The target is a LysM domain protein from Lactobacillales, and the sequence used here may represent just one of its domains.

Target sequence: MTPAATTQASTTTTATAATTSSSKEWIAQKESGGSYTATNGQLIGRYQLSASYLNGDYSAANQEKVADQYVTSRYGSWDAAKSFWLSNGWY

Starting nanobody: QVQLQESGGGLVQAGGSLRLSCAASGRTRSIGTVGWFRQAPGKEREFVTAIKWLDGSTNYADSVKGRFTISRDNAKNTAYLQMNSLKPEDTAVYYCAGSSSNSWDDESEYRYWGQGTQVTVSS

Backbone model:
Amino acid sequence: MTPAATTQASTTTTATAATTSSSKEWIAQKESGGSYTATNGQLIGRYQLSASYLNGDYSAANQEKVADQYVTSRYGSWDAAKSFWLSNGWY
Amino acid sequence: QVQLQESGGGLVQAGGSLRLSCAASGRTRSIGTVGWFRQAPGKEREFVTAIKWLDGSTNYADSVKGRFTISRDNAKNTAYLQMNSLKPEDTAVYYCAGSSSNSWDDESEYRYWGQGTQVTVSS
């Protein structure tokens, strides 16, 4: 699959590049490797939010929902959150 | 890795108003709850109020309900404490604190603390 996936031809473009979750997935990979059970001190799960954000519900569905809410509230979009990360080394 | 800095303290006459700010810097996703505690001379530090960053829900100590209002601006990582109808018994050092837990008023759950700002209410 090297040719189609090689390089960046597959990155882009039209339909798949419109997937809005690419910045969200990028941050998830940076924060936890994608794991909903990762922990680092008080930071929990796929997006490494504290328990006080998750309000006692550690399910994958809630982690996804809360991460969207946090990022929208603070940065406006996941693209903005990724841009912040690239400038600062964290989100 | 989170730092909290209070500002806005000072001297005010009874019946007056004052607004405190708590600016958070660093990895603020580690604190989903911001609280205010206060300590008067010779007394234990006590809970005043707290707010959850995400949904804005609040909790107030009975002694300040109706007089104090906590709010936040998530984009600026800043919480505010509006104090109205101040009384001499509100005189204290006010501390901003950040918690990673779901607790509201349990001081031991607040991991991050500012250095405090003095509020003095003269009669």
């Amino acid at each position: 699959m090297t040719p189609a996936a090689t390089t960046q031809a597959s990155t882009t473009t039209t339909a798949t590049a419109a997937t809005t979750s690419s910045s969200k997935e990028w941050i998830a990979q940076k924060e936890s490797g994608g794991s909903y059970t990762a922990t680092n001190g008080q930071l929990i799960g796929r997006y490494q939010l504290s328990a006080s954000y998750l309000n006692g519900d550690y399910s994958a569905a809630n982690q996804e929902k809360v991460a969207d809410q946090y990022v929208t509230s603070r940065y406006g979009s996941w693209d903005a959150a990724k841009s912040f990360w690239l400038s600062n080394g964290w989100y | 890795q989170v730092q909290l800095q209070e500002s806005g303290g000072g001297l005010v006459q009874a019946g007056g108003s004052l607004r405190l700010s708590c600016a958070a810097s660093g990895r603020t996703r580690s604190i989903g709850t911001v609280g205010w505690f206060r300590q008067a001379p010779g007394k234990e530090r006590e809970f005043v109020t707290a707010i959850k960053w995400l949904d804005g829900s609040t909790n107030y100590a009975d002694s300040v309900k109706g007089r104090f209002t906590i709010s936040r601006d998530n984009a600026k990582n800043t919480a505010y404490l509006q104090m109205n109808s101040l009384k001499p018994e509100d005189t204290a050092v006010y501390y901003c604190a950040g918690s990673s837990s779901n607790s509201w008023d349990d001081e031991s759950e607040y991991r991050y603390w500012g250095q405090g700002t003095q509020v003095t209410v003269s009669s």

The site combines helical residues, including E31, A51 to Y53 and several from V66 to R74, with loop residues such as Q42, L43, Y47 to S50, N55, W90 and Y91. Numbering runs sequentially along each chain and follows no antibody scheme. All structures and effects on binding described here are computed predictions, not measurements.

The starting nanobody lays CDR1 across the site, with its R29 reaching target E31 and Y91. CDR2 rests near target Y53, and CDR3 runs past target Q42, S52 and N55. Each variant changes the nanobody and is compared with the template, the best design up to that point.

The first variant, S30->T with G32->D in CDR1, is disfavored by the calculation. S30 only grazes target L43 and S50, while the G32 backbone hydrogen-bonds to target S52. The variant has no reliable pose. A charged side chain may not fit where glycine lies so close, but the two changes cannot be separated.

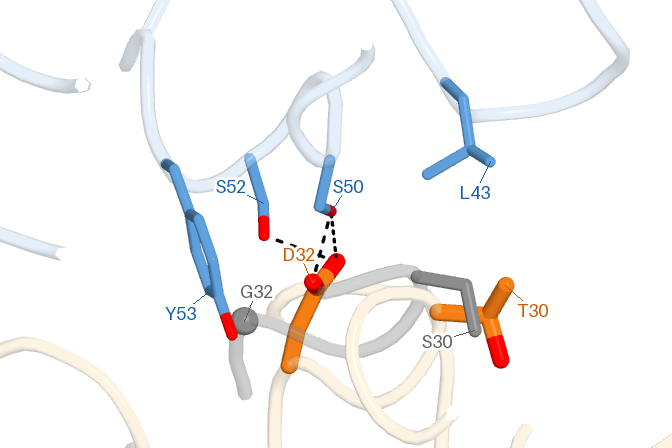
S30->T and G32->D near target L43, S50, S52 and Y53, with old side chains in gray, new ones in orange and target residues in blue. The close-ups each come from a single predicted structure, whose polar contacts are dashed; only those that persist from model to model count as bonds in the text.

R29->Q with T33->I, also in CDR1, is favored and becomes the template. Glutamine replaces the salt bridge to target E31 with a hydrogen bond, keeps the bonds to the target backbone at Q48, S50 and Y91, and packs against L49 in place of Y70. I33 presses on target S52, which threonine hardly reached. Nanobody R27 takes over the salt bridge, so the acid still has a partner. The nanobody also gains hydrogen bonds from S30 to target S50 and from K52 to target N55, while S100 loses one to target S52. Either change could account for the gain.

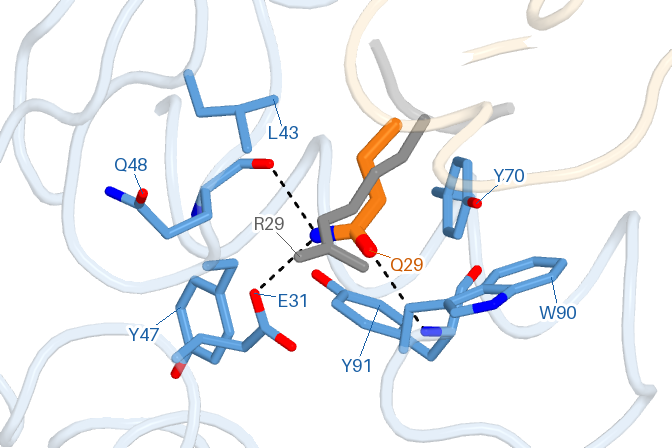
R29->Q among target E31, Q48, Y70, W90 and Y91.

The calculation strongly disfavors G26->I with I33->L. In the template, G26 brushes target W90 and I33 sits against target S52. Added bulk at the first position or shifted branching at the second could disturb CDR1, but no dependable pose emerges to show which.

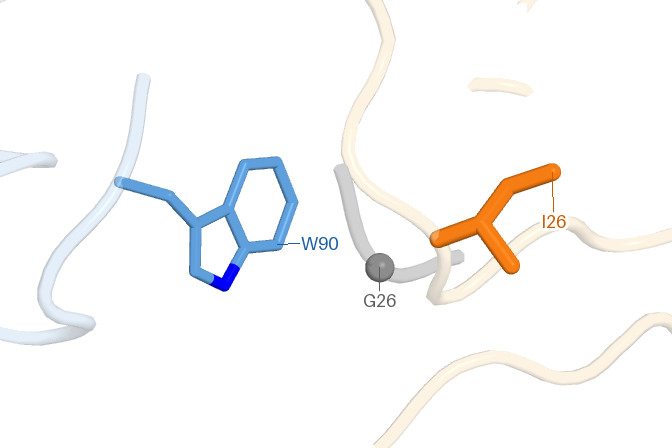
G26->I beside target W90.

S30->E alone is strongly favored and gives the next template. Glutamate keeps the backbone hydrogen bond to target S50 and adds packing against target L43. Nanobody T28 gains a hydrogen bond to target Y70, while nanobody W53 leaves target Y53. No salt bridge appears for E30, so the benefit may come from its methylene groups covering the leucine and from a better seated loop.

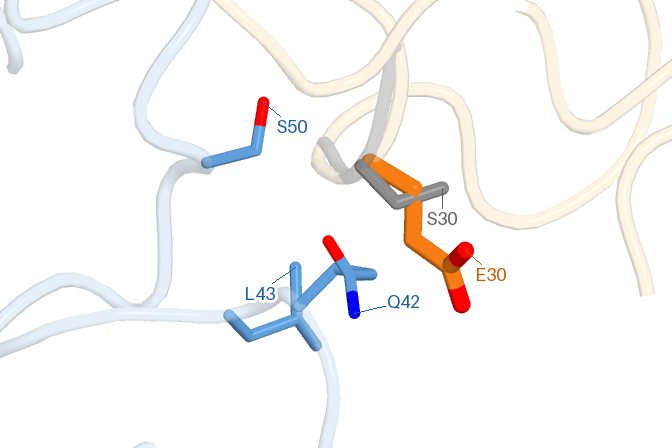
S30->E near target Q42, L43 and S50.

E30->D with K52->S in CDR2 is strongly disfavored. The pose becomes uncertain. Both side chains shorten, which plausibly puts target L43 beyond the reach of position 30 and target N55 beyond that of position 52.

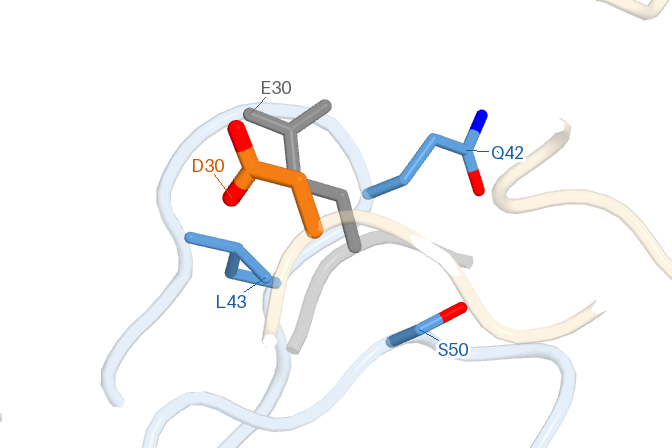
E30->D near target Q42, L43 and S50.

For I31->H, the result is again strongly unfavorable. I31 hydrogen-bonds to target Y53 through its backbone, which histidine could do too, yet the variant cannot be placed with confidence. The aliphatic side chain may help shape CDR1 in a way that a polar ring cannot.

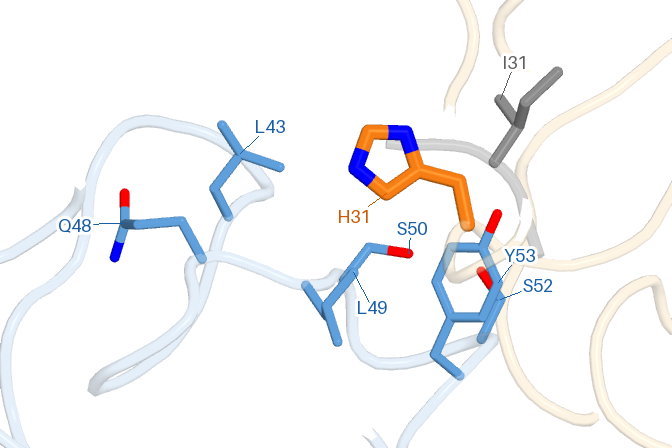
I31->H, laid onto the template's pose, near target L43, Q48 to S50, S52 and Y53.

E30->Y with S101->T in CDR3 is disfavored. Tyrosine keeps the contacts with target L43 and S50 and adds packing on Q42, while T101 skims target S52 as serine did. Nanobody R27 loses target L43, although nanobody N77 and S100 gain hydrogen bonds to target R74 and Q42. Added contacts evidently do not guarantee a better prediction.

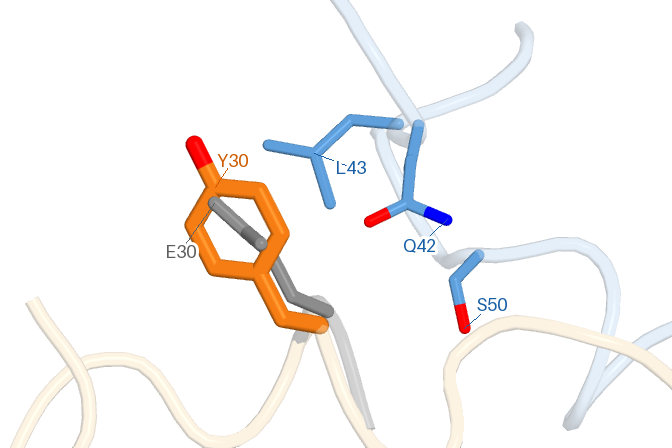
E30->Y beside target Q42, L43 and S50.

The calculation disfavors G26->K. Lysine makes no more of target W90 than glycine does, and its neighbors suffer: R27 loses target E31 and L43, and T28 loses target Y70. New contacts from nanobody W53 and N77 do not compensate. Glycine probably allows a backbone shape that positions the following residues.

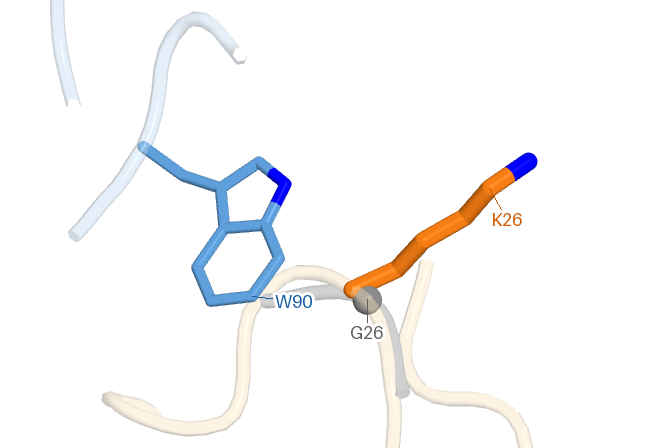
G26->K beside target W90.

R27->K together with S100->L is strongly disfavored. Lysine retains the charge and the packing on target W90, but loses E31 and L43, suggesting that arginine's reach and flat guanidinium group matter. L100 still touches target Q42 but lacks serine's backbone bonds to target A51 and S52. Nanobody T28 and Q29 also shed contacts, despite gains at N77 and N102, so the cost cannot be assigned to one change.

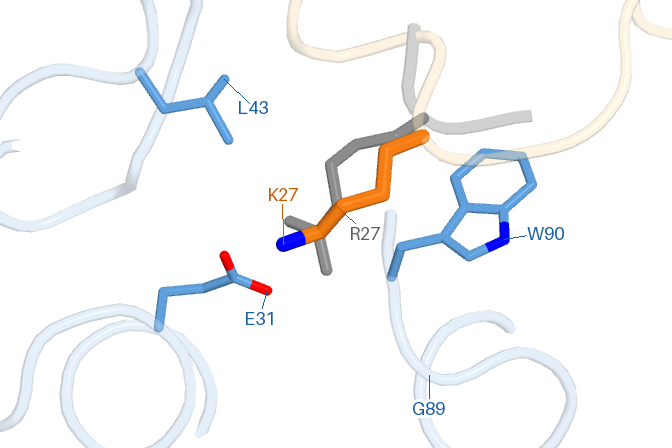
R27->K near target E31, L43, G89 and W90.

In CDR2, the pair K52->I and L54->F is heavily disfavored by the calculation. No trustworthy pose results. Isoleucine cannot supply lysine's hydrogen bond to target N55, and phenylalanine may be too large for the spot where leucine nestles against target Y53, Q69 and Y70.

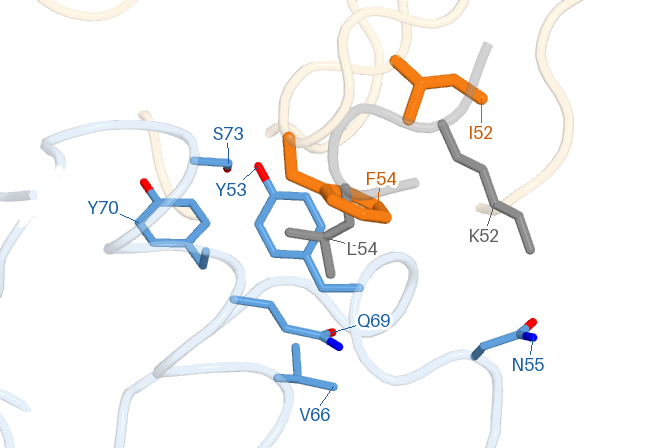
K52->I and L54->F near target Y53, N55, V66, Q69, Y70 and S73.

S101->Y is disfavored. Serine has only a glancing contact with target S52, whereas tyrosine packs against target Q42 and hydrogen-bonds to it. These contacts do not explain the decline, though the ring may be awkward for CDR3 to accommodate.

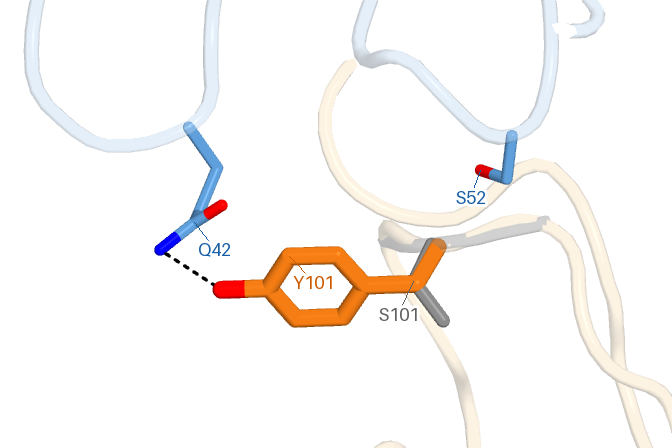
S101->Y near target Q42 and S52.

Combining Q29->P with S101->F is strongly disfavored. The model finds no convincing pose. Proline has neither a side-chain amide nor a backbone NH, so it could not reproduce the bonds from Q29 to target E31, Q48, S50 and Y91. Another ring at nanobody position 101 may add to the cost.

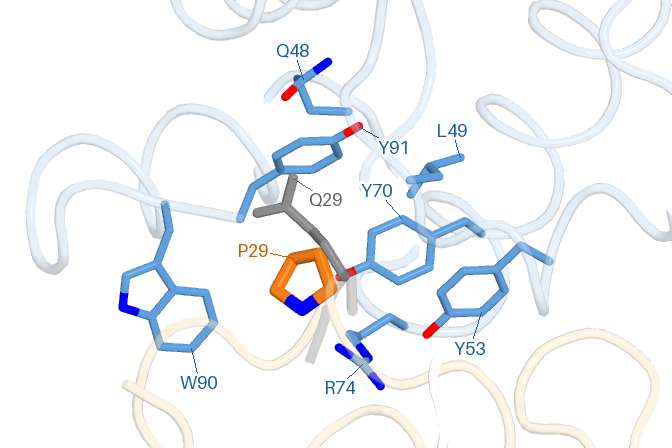
Q29->P among target Q48, L49, Y53, Y70, W90 and Y91.

The calculation strongly disfavors I33->V. One carbon shorter, valine scarcely reaches target S52. Nanobody R27 also loses target L43, and T28 its bond to target Y70, suggesting that isoleucine braces the whole loop.

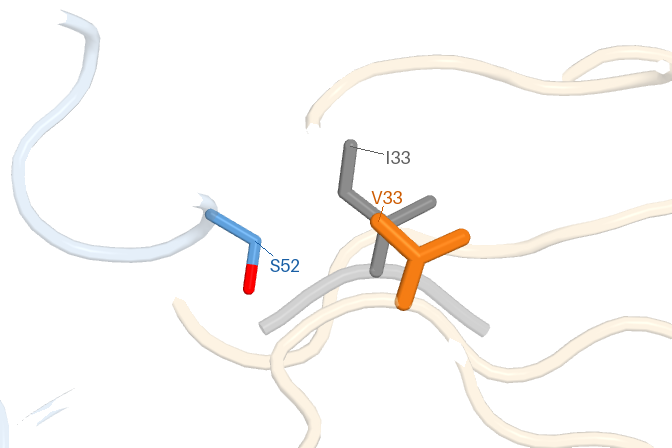
I33->V beside target S52.

G26->Y with L54->N is also strongly disfavored, and its pose is unresolved. Tyrosine removes the glycine's flexibility beside target W90, while asparagine offers a polar amide where leucine covered target Y53, Q69 and Y70. Either could be responsible.

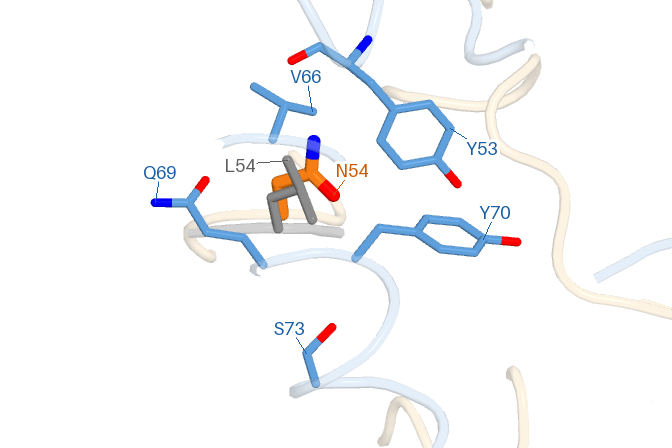
L54->N, laid onto the template's pose, near target Y53, V66, Q69, Y70 and S73.

T28->S is strongly disfavored by the calculation. Serine keeps the hydrogen bonds to target Y53, Y70 and R74, and nanobody W53 and N77 even gain contacts. The contacts leave this result unexplained; threonine's methyl group may fill space or steady the hydroxyl.

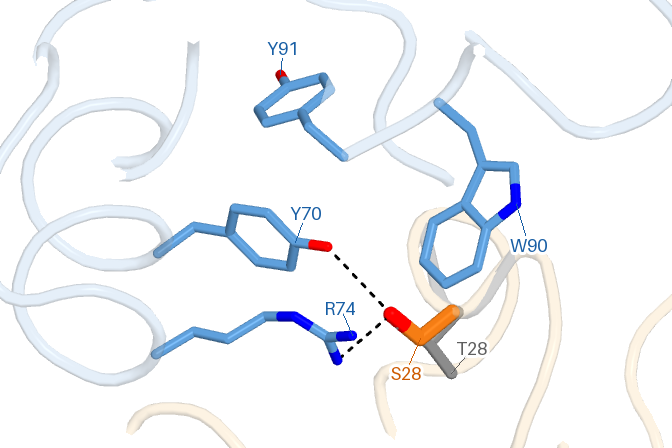
T28->S near target Y70, R74, W90 and Y91.

With T28->E and I31->L, the outcome is strongly unfavorable too. Glutamate might seem a natural partner for target R74, but no credible pose is found. Both changes remove β-branched side chains, which may hold CDR1 in shape for its backbone bonds to target Y53.

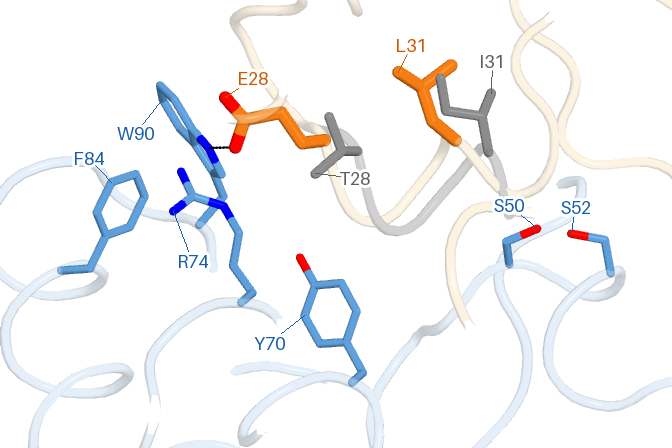
T28->E and I31->L near target S50, S52, Y70, R74, F84 and W90.

S101->G with N102->I in CDR3 is favored and becomes the template. Glycine lies lightly against target A51 and S52, and isoleucine keeps asparagine's packing on target N55 while extending it to A51. A flexible residue may let its hydrophobic neighbor settle onto the alanine, though neither change is tested alone.

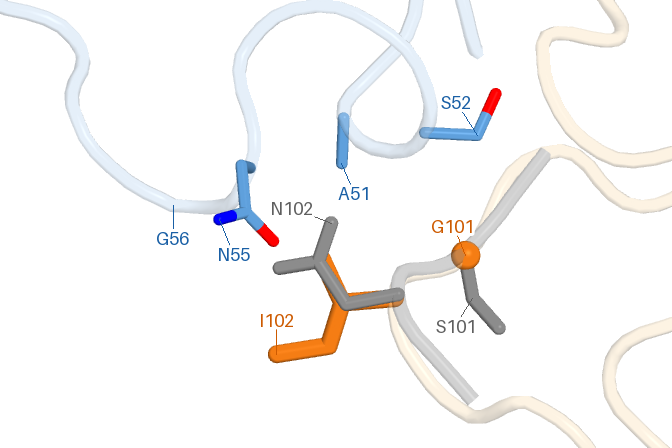
S101->G and N102->I near target A51, S52, N55 and G56.

The calculation strongly disfavors D55->G with S100->A. Nanobody position 55 has no persistent target contact in either form, and A100 keeps serine's contacts with target Q42 and S52. Nanobody R27 loses target L43 as W53 regains target Y53. So little rearrangement hardly explains the drop, which may reflect lost support within the loops.

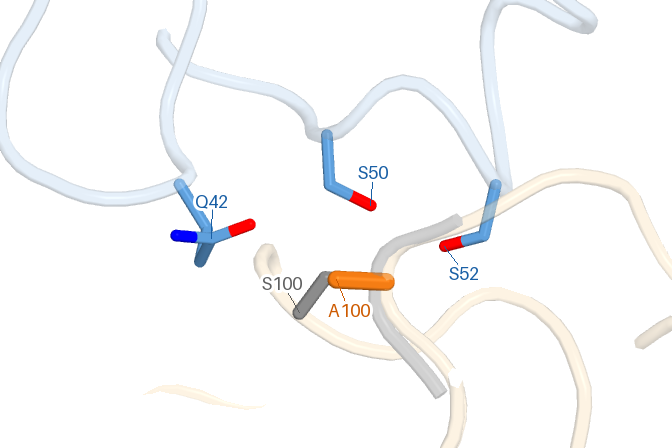
S100->A near target Q42, S50 and S52.

The best design overall carries R29->Q, S30->E, T33->I, S101->G and N102->I. It is strongly favored over the starting nanobody, and its interface is predicted with confidence.

Final nanobody: QVQLQESGGGLVQAGGSLRLSCAASGRTQEIGIVGWFRQAPGKEREFVTAIKWLDGSTNYADSVKGRFTISRDNAKNTAYLQMNSLKPEDTAVYYCAGSSGISWDDESEYRYWGQGTQVTVSS

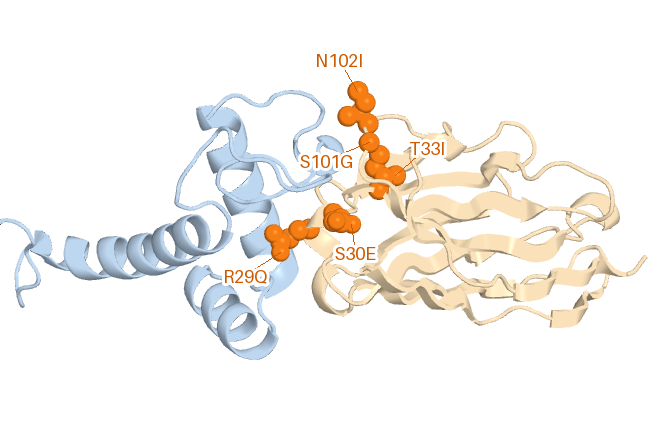
The final complex, with the target in pale blue, the nanobody in pale orange and the side chains that differ from the start as orange spheres.

For this target, the predictions favor an interface carried by a precisely shaped CDR1. In the nanobody, they favor glycine at 26, arginine at 27 to bridge target E31 and cover L43 and W90, and threonine at 28 beside target R74. Glutamine at 29 bonds to target E31 and the nearby backbone, and glutamate at 30 reaches target L43. I31 and G32 present their backbone to target Y53 and S52, with isoleucine at 33 packed against S52.

Outside CDR1, the favored design keeps leucine at 54 against target V66, Q69 and Y70 and serine at 100 by target Q42 and S52, followed by glycine and an isoleucine that covers target A51 and N55. Support for these choices comes largely from paired changes. The predictions argue against side chains at 26, a polar ring at 31, aromatic bulk at 101 and even slight trimming of T28 or I33.